Engineer: How does a nanobody fit a surface that mixes acidic and basic side chains with small polar groups and exposed hydrocarbon? The target is A1i3orf, the ymf43 protein from Chlorellaceae.

Target sequence: MKNFKFYEWLGGLIDADGEFYISKSGYGSIEITMHIKEIQTLYFIKSECQGKVTLRKGVNVARWRLHKQEPLIETLTKLLGNIRIAKRQIQYQKICKIYDIDYKIPHLLTYDNAWFSGFFTGKGCISINKTNFMAVISVSQKEKDILENIQYIFKGNISFDISLKIWIWQCNNFDCEYLLTYFEKNNILNPYKQAKIRGFKRFLFYKAQKYHLDPLKRKRLLHFIKKFNSIYSL

Starting nanobody: EVQLVESGGGLVQAGESLRLSCAASGSIFYSSYMGWYRQPPGKQREGVAAIEGFTETEYAESVKGRFAISKANAKNTVYLQMNSLRPEDTAVYYCKVLYGAESYWGQGTQVTVSS

This is the structural model for those sequences.
Amino acid sequence: MKNFKFYEWLGGLIDADGEFYISKSGYGSIEITMHIKEIQTLYFIKSECQGKVTLRKGVNVARWRLHKQEPLIETLTKLLGNIRIAKRQIQYQKICKIYDIDYKIPHLLTYDNAWFSGFFTGKGCISINKTNFMAVISVSQKEKDILENIQYIFKGNISFDISLKIWIWQCNNFDCEYLLTYFEKNNILNPYKQAKIRGFKRFLFYKAQKYHLDPLKRKRLLHFIKKFNSIYSL
Amino acid sequence: EVQLVESGGGLVQAGESLRLSCAASGSIFYSSYMGWYRQPPGKQREGVAAIEGFTETEYAESVKGRFAISKANAKNTVYLQMNSLRPEDTAVYYCKVLYGAESYWGQGTQVTVSS
């Protein structure tokens, strides 16, 4: 992965699952918290920009934290233009000011930018409904604006869950083909979601051959869906 | 198939505590958003607590400081710890999860708080 693509991707993951912190003593840090089964993603980040990975086995959580000043300033500088979630932008502006980094507003999100693959690494969901044979790729976010930008690039639909007060972007079945091409060029860097993307593509192949409509082939398709759902077995 | 099962309800006296559990099918536990809701007698269902990921929590004003939502480490379970219970907390409590683009409700568990 080219170095600037890594920081586009990292910006997306920080927007999804990360935080910029300032201690009471005025020192900054970046943290990303993920499930312990996703720890290889955190070790990849450590290999690229340093920091430490710690485990909280009692709560099944792994955390990457970067607070050492030199690599922190380097990472903050290379993230410029790639932090897009409003809450995260506020945090990012504050930490940039502490280290005399000239804050830049986010670049316009484009198809060629790896930000969405990083955001999807954190917040992405891939599901197949065994009852109606609908395969869905989705992200959810409290802020509608970023989902409208995603919709502009990838199409799909936006909905709102009133009780959870959250916006949902999704694409269904073959409508996801443009996004699937994007993920071939912009790797998700999460083994479980990569496996689910491969399974999603195979499901579309079976659906194109009408497996869901033939009683015998439908049984084989249902077995495949059961296996697909076990990829995230926790 | 998405399935949610609540448990831990019961009859308690004011000031006591209960812990509700919501067991979710495998991959559902990693959905971005899960929450607890309640329906008091004769009233509409209302939000109580929500959790995003493992650490981002929100609470209704009426329960802040008394209730805590958390996710269990090993059992695909979301908990609602309810302390300092009051008669007005009497309700059927439901858990809800967003999985993919759809949300799912549990069947509910009764909590009754007597004076």
């Amino acid at each position: 992965m080219k170095n600037f693509k890594f920081y586009e991707w990292l910006g997306g993951l920080i927007d999804a699952d990360g935080e910029f912190y300032i201690s009471k003593s005025g020192y900054g840090s970046i943290e990303i918290t993920m499930h312990i089964k996703e720890i290889q993603t955190l070790y990849f980040i450590k290999s690229e920009c340093q920091g430490k990975v710690t485990l909280r086995k009692g709560v099944n959580v792994a955390r990457w934290r970067l607070h050492k000043q030199e690599p922190l300033i380097e990472t903050l500088t290379k993230l410029l233009g790639n932090i897009r979630i409003a809450k995260r932008q506020i945090q990012y502006q504050k930490i940039c000011k502490i280290y005399d980094i000239d804050y830049k507003i986010p670049h316009l999100l484009t198809y060629d930018n790896a930000w969405f693959s990083g955001f999807f690494t954190g917040k992405g969901c891939i599901s197949i409904n065994k009852t109606n044979f609908m395969a869905v790729i989705s992200v959810s976010q409290k802020e509608k604006d970023i989902l409208e930008n995603i919709q502009y690039i990838f199409k799909g639909n936006i909905s709102f869950d009133i009780s959870l007060k959250i916006w949902i972007w999704q694409c269904n079945n073959f409508d996801c083909e443009y996004l699937l091409t994007y993920f071939e060029k912009n790797n998700i860097l999460n083994p479980y979601k990569q496996a689910k993307i491969r399974g999603f593509k195979r499901f579309l192949f079976y659906k194109a051959q009408k497996y869901h409509l033939d009683p015998l082939k439908r049984k084989r398709l249902l077995h495949f869906i059961k296996k697909f759902n076990s990829i995230y077995s926790l | 198939e998405v399935q949610l099962v609540e448990s831990g309800g019961g009859l308690v006296q004011a000031g006591e505590s209960l812990r509700l559990s919501c067991a979710a099918s495998g991959s559902i536990f990693y959905s971005s958003y899960m929450g607890w809701y309640r329906q008091p007698p004769g009233k509409q269902r209302e939000g109580v607590a929500a959790i995003e990921g493992f650490t981002e929590t929100e609470y209704a004003e009426s329960v802040k400081g008394r209730f805590a939502i958390s996710k269990a480490n090993a059992k695909n379970t979301v908990y609602l710890q309810m302390n300092s219970l009051r008669p007005e907390d009497t309700a059927v409590y439901y858990c809800k999860v967003l999985y993919g683009a759809e949300s799912y409700w549990g069947q509910g568990t009764q909590v009754t708080v007597s004076s």

Analyst: It has to place charges and packing groups without crowding the backbone. All structures and binding outcomes here are computed predictions, not measurements. Numbering runs sequentially along each chain, without an antibody scheme, and each candidate is compared with the baseline, the best design so far.

Engineer: Do the binder replacements S32N and G100E help or hurt?

Analyst: They hurt predicted binding badly. S32 in CDR1 has no stable contact, while G100 in CDR3 grazes the target's C125, S127, S138 and I168. Glutamate may be too bulky there, but the candidate cannot be placed reliably, and neither replacement is isolated.

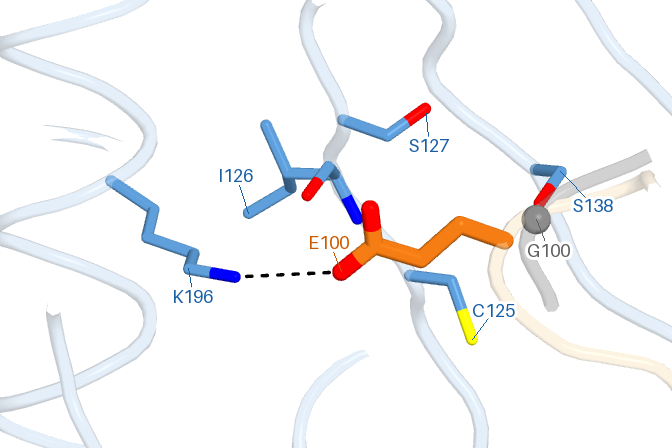
G100E, with the old residue gray, the new one orange, and target residues including C125, S127 and S138 blue. Only one of the repeated predictions is pictured each time, with dashes for its possible hydrogen bonds; only those that persist from model to model count as bonds in the text.

Engineer: Is E52G with Y99F predicted to be the better binder?

Analyst: No, predicted worse. In the baseline, E52 in CDR2 forms a salt bridge with target K123, and Y99 in CDR3 rests against target C125. The candidate's placement is uncertain. Losing the charge pair is a plausible cause, though the missing tyrosine hydroxyl could also matter.

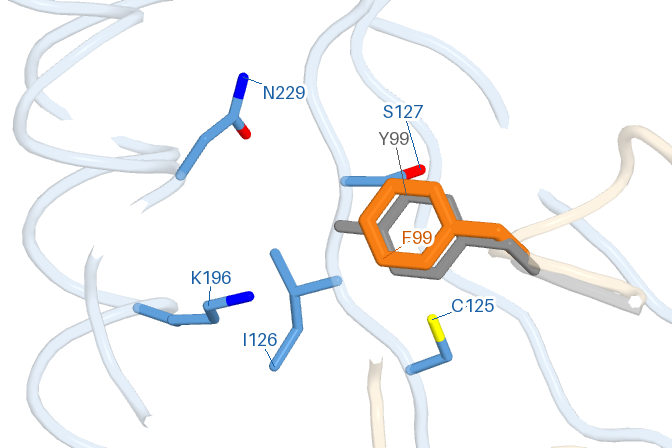
Y99F, shown with target C125, I126 and S127.

Engineer: Is G100P with S103K likely to gain or lose affinity?

Analyst: It is predicted to lose a great deal. No dependable arrangement emerges, so the reasons are inferred. Proline restricts the backbone where G100 lies close to the target, and a long lysine replaces the short S103 that hydrogen-bonds to target D161.

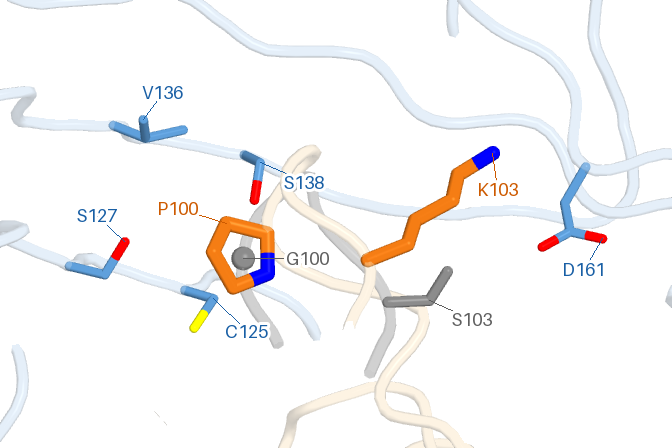
G100P and S103K, shown with target C125, S127, S138 and D161.

Engineer: Does S27D help or hurt?

Analyst: It helps predicted binding and enters the baseline. S27 in CDR1 only brushes the target's K196, N229 and Y232. Aspartate forms a salt bridge with K196 and packs against Y232, apparently putting a nearby positive charge to use. Elsewhere, the binder's G100 backbone gains a hydrogen bond to target S138, and framework W105 meets target S163.

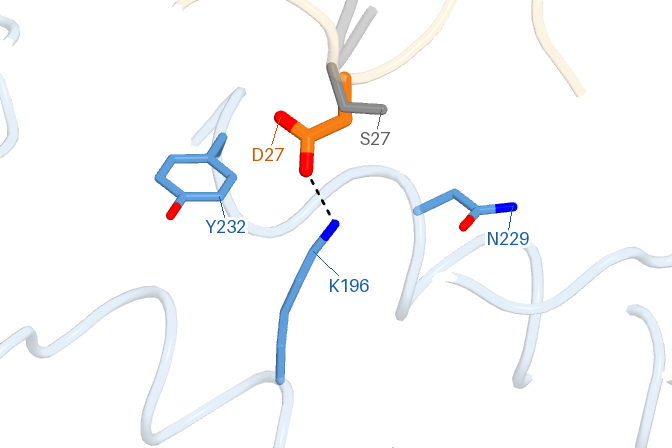
S27D, shown with target K196, N229 and Y232.

Engineer: Is the L98R candidate predicted to bind better?

Analyst: No, predicted worse. L98 in CDR3 lies against target I168. Arginine keeps that contact, reaches target L164 and pairs with target D161. However, the G100 backbone bond disappears and neighboring packing shifts. The binder's K96 already pairs with D161, so another cation may not repay the disturbance.

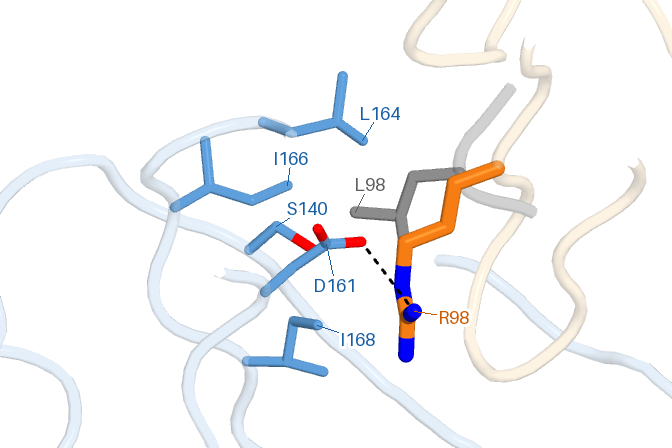
L98R, shown with target D161, L164 and I168.

Engineer: Should we expect F54N to gain or lose affinity?

Analyst: Expect a loss. F54 in CDR2 covers the target's H35 and V61, whereas asparagine hardly reaches H35. Polar contacts appear with target S140 and K142, but binder Y99 loses its packing against target C125. The H35 patch seems to need a broad ring.

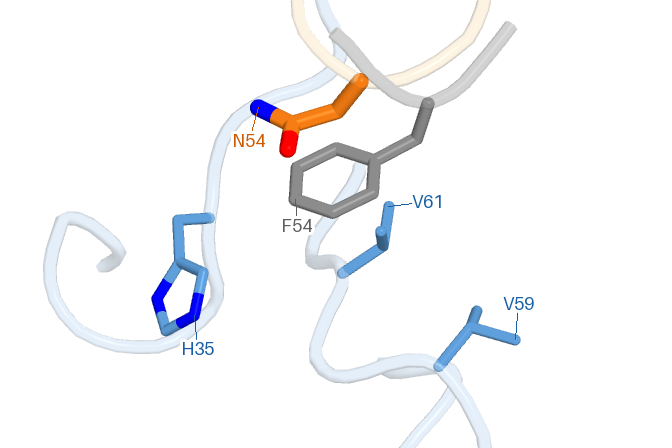
F54N, shown with target H35, V59 and V61.

Engineer: Do G35W and S103Q together help or hurt?

Analyst: They hurt severely in the prediction. Tryptophan packs against target L164, which G35 only skims, and glutamine also meets L164 while keeping the hydrogen bond to target D161. Yet binder K96 loses its salt bridge, Y37 its packing against target S163, and G100 its backbone bond. The added bulk probably displaces these neighbors, though either replacement could be responsible.

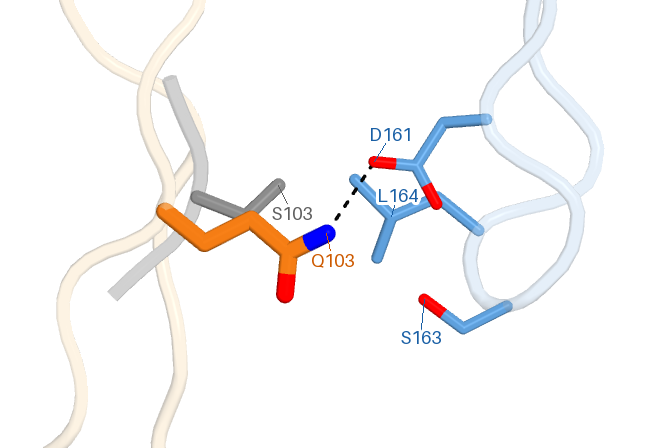
S103Q, shown with target D161, S163 and L164.

Engineer: Is Y30N with G100N predicted to be the better binder?

Analyst: No, predicted worse. Y30 in CDR1 leans on target H35, while its replacement only grazes target K193 and Y232. N100 trades the backbone bond to target S138 for a hydrogen bond to target S127 and packing against C125, S127 and V136. The cost could lie in that trade, the lost ring, or both.

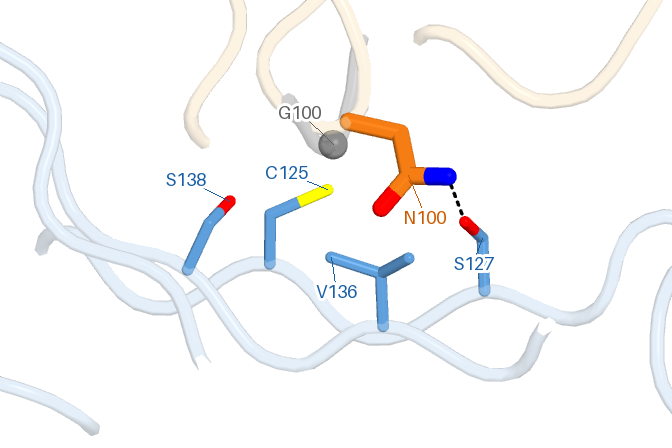
G100N, shown with target C125, S127, V136 and S138.

Engineer: Is S32N with A101P likely to gain or lose affinity?

Analyst: It is predicted to gain, and both replacements join the baseline. Proline keeps alanine's contact with target Q170, adds target V136 and may stiffen CDR3. N32 lightly touches target G122 and K123. Binder E52 gains a salt bridge to target K142, and framework N73 hydrogen-bonds to target G58 and N60, although the G100 backbone bond and some packing go. The credit cannot be divided.

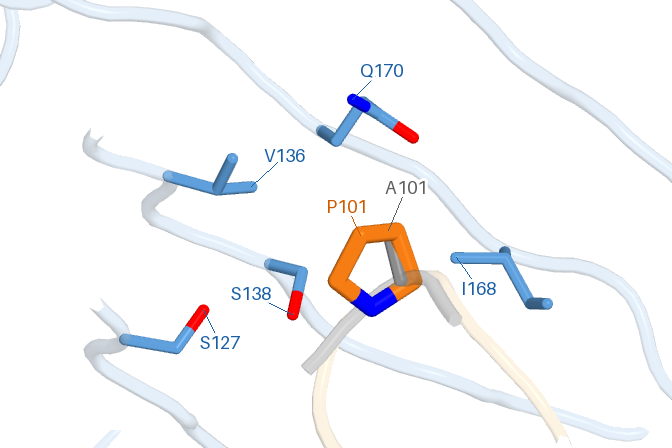
A101P, shown with target V136, I168 and Q170.

Engineer: Does F54Y with E56R help or hurt?

Analyst: It helps modelled binding, so both carry forward. Tyrosine retains the target's H35 and V61 but leaves M34. E56 in CDR2 pairs with target K87, whereas arginine pairs with target E19 and hydrogen-bonds to the backbone of A16 and G18. That network may outweigh repulsion from the nearby target R88 and K123, and the loss of binder E52's bridge to K142. Neither replacement is tested alone.

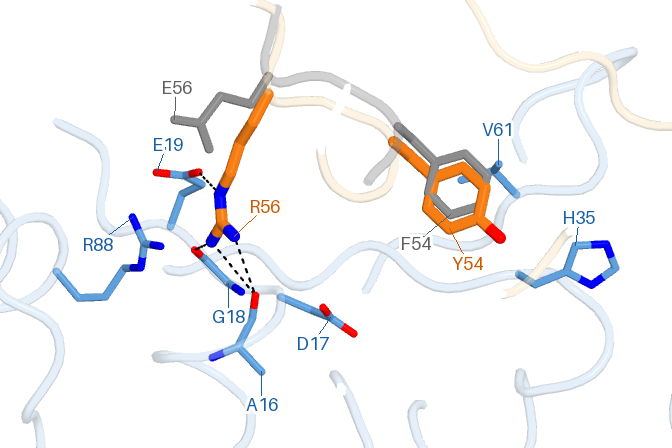
E56R and F54Y, shown with target A16, G18, E19, H35, V61 and R88.

Engineer: Is F29I with Y30F predicted to bind better?

Analyst: No, predicted comparable, so the baseline stays. Binder position 29 shifts its packing from target H35 to Y232. F30 still packs against both but loses tyrosine's hydrogen bond to H35, which suggests that this bond is dispensable here.

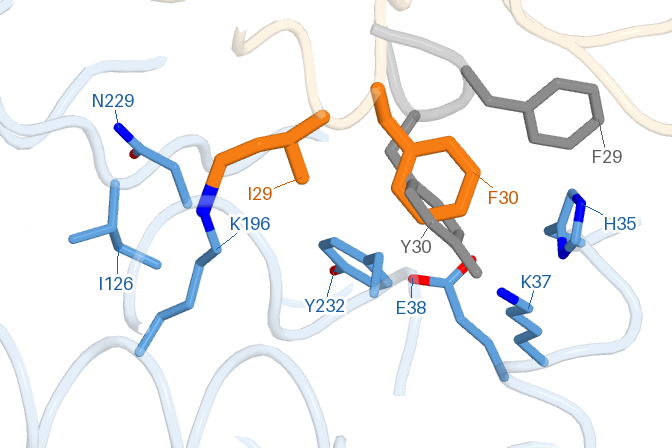
Y30F and F29I, shown with target H35 and Y232.

Engineer: Would N32D be expected to gain or lose affinity?

Analyst: Likely neither; predicted affinity holds, and the baseline keeps N32. Asparagine now rests against target K123, while aspartate finds no lasting contact. A nearby lysine does not guarantee a salt bridge, and this contact appears to contribute little.

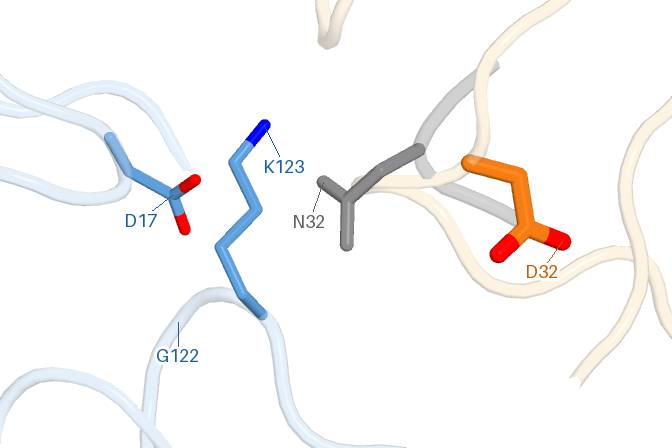
N32D, shown with target D17, G122 and K123.

Engineer: Do Y30F and Y54F help or hurt?

Analyst: Neither, by prediction, so the tyrosines stay. F30 loses its steady contacts with target H35 and Y232, while F54 keeps target H35 and V61 and regains M34. Unless these effects cancel, neither hydroxyl matters much. That hints, without proof, that E56R drives the gain it shares with F54Y.

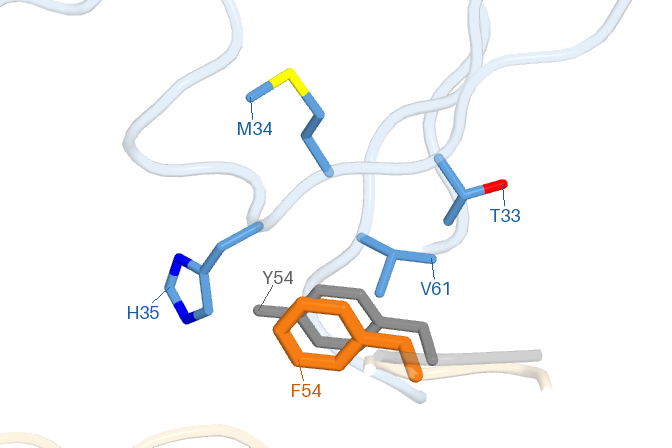
Y54F, shown with target M34, H35 and V61.

Engineer: Is L98D predicted to be the better binder?

Analyst: No, predicted far worse. Leucine packs against target I168, and the aspartate candidate has no trustworthy placement. A carboxylate probably suits neither that hydrophobic neighbor nor the acidic target D161 nearby. With arginine also unfavorable, this position appears to prefer a nonpolar side chain.

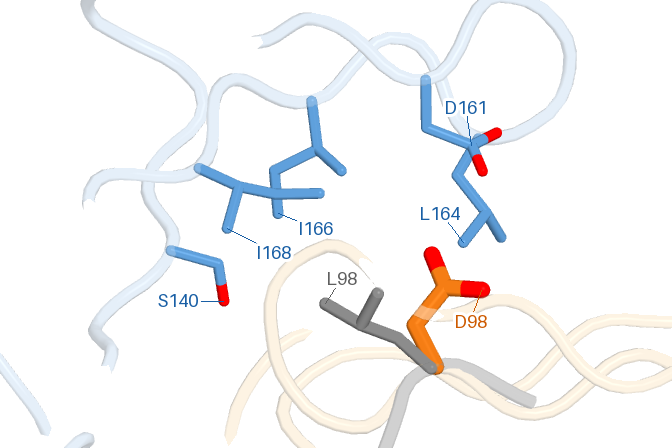
L98D laid onto the earlier design's pose, shown with target D161, L164, I166 and I168.

Engineer: Which design comes out best overall?

Analyst: The one carrying S27D, S32N, F54Y, E56R and A101P. It is predicted to bind far better than the start, with moderate confidence in its modelled interface.

Final sequence: EVQLVESGGGLVQAGESLRLSCAASGDIFYSNYMGWYRQPPGKQREGVAAIEGYTRTEYAESVKGRFAISKANAKNTVYLQMNSLRPEDTAVYYCKVLYGPESYWGQGTQVTVSS

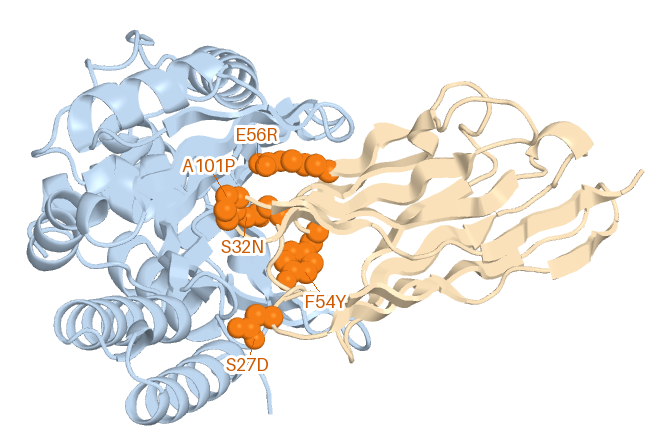
The whole final complex, with the target pale blue, the binder pale orange and side chains that differ from the start as orange spheres.

Engineer: What does this target want from a binder?

Analyst: The predictions favor charges with specific partners: binder D27, E52, R56, E58 and K96 facing target K196, K123, E19, K142 and D161, respectively. Of these, only D27 is tested alone. They also favor an aromatic ring at binder position 54 against target H35 and V61, and leucine at 98 against target I168. Proline at 101 suits the target's V136 and Q170, though that evidence comes from a paired replacement. Binder positions 29, 30 and 32 tolerate the conservative changes tried.

The predictions argue against either charge at 98 and against a small polar side chain at 54. Less certainly, since the replacements come in pairs, they favor keeping G35, G100 and S103 small, because larger residues there can add contacts while the design as a whole fares worse.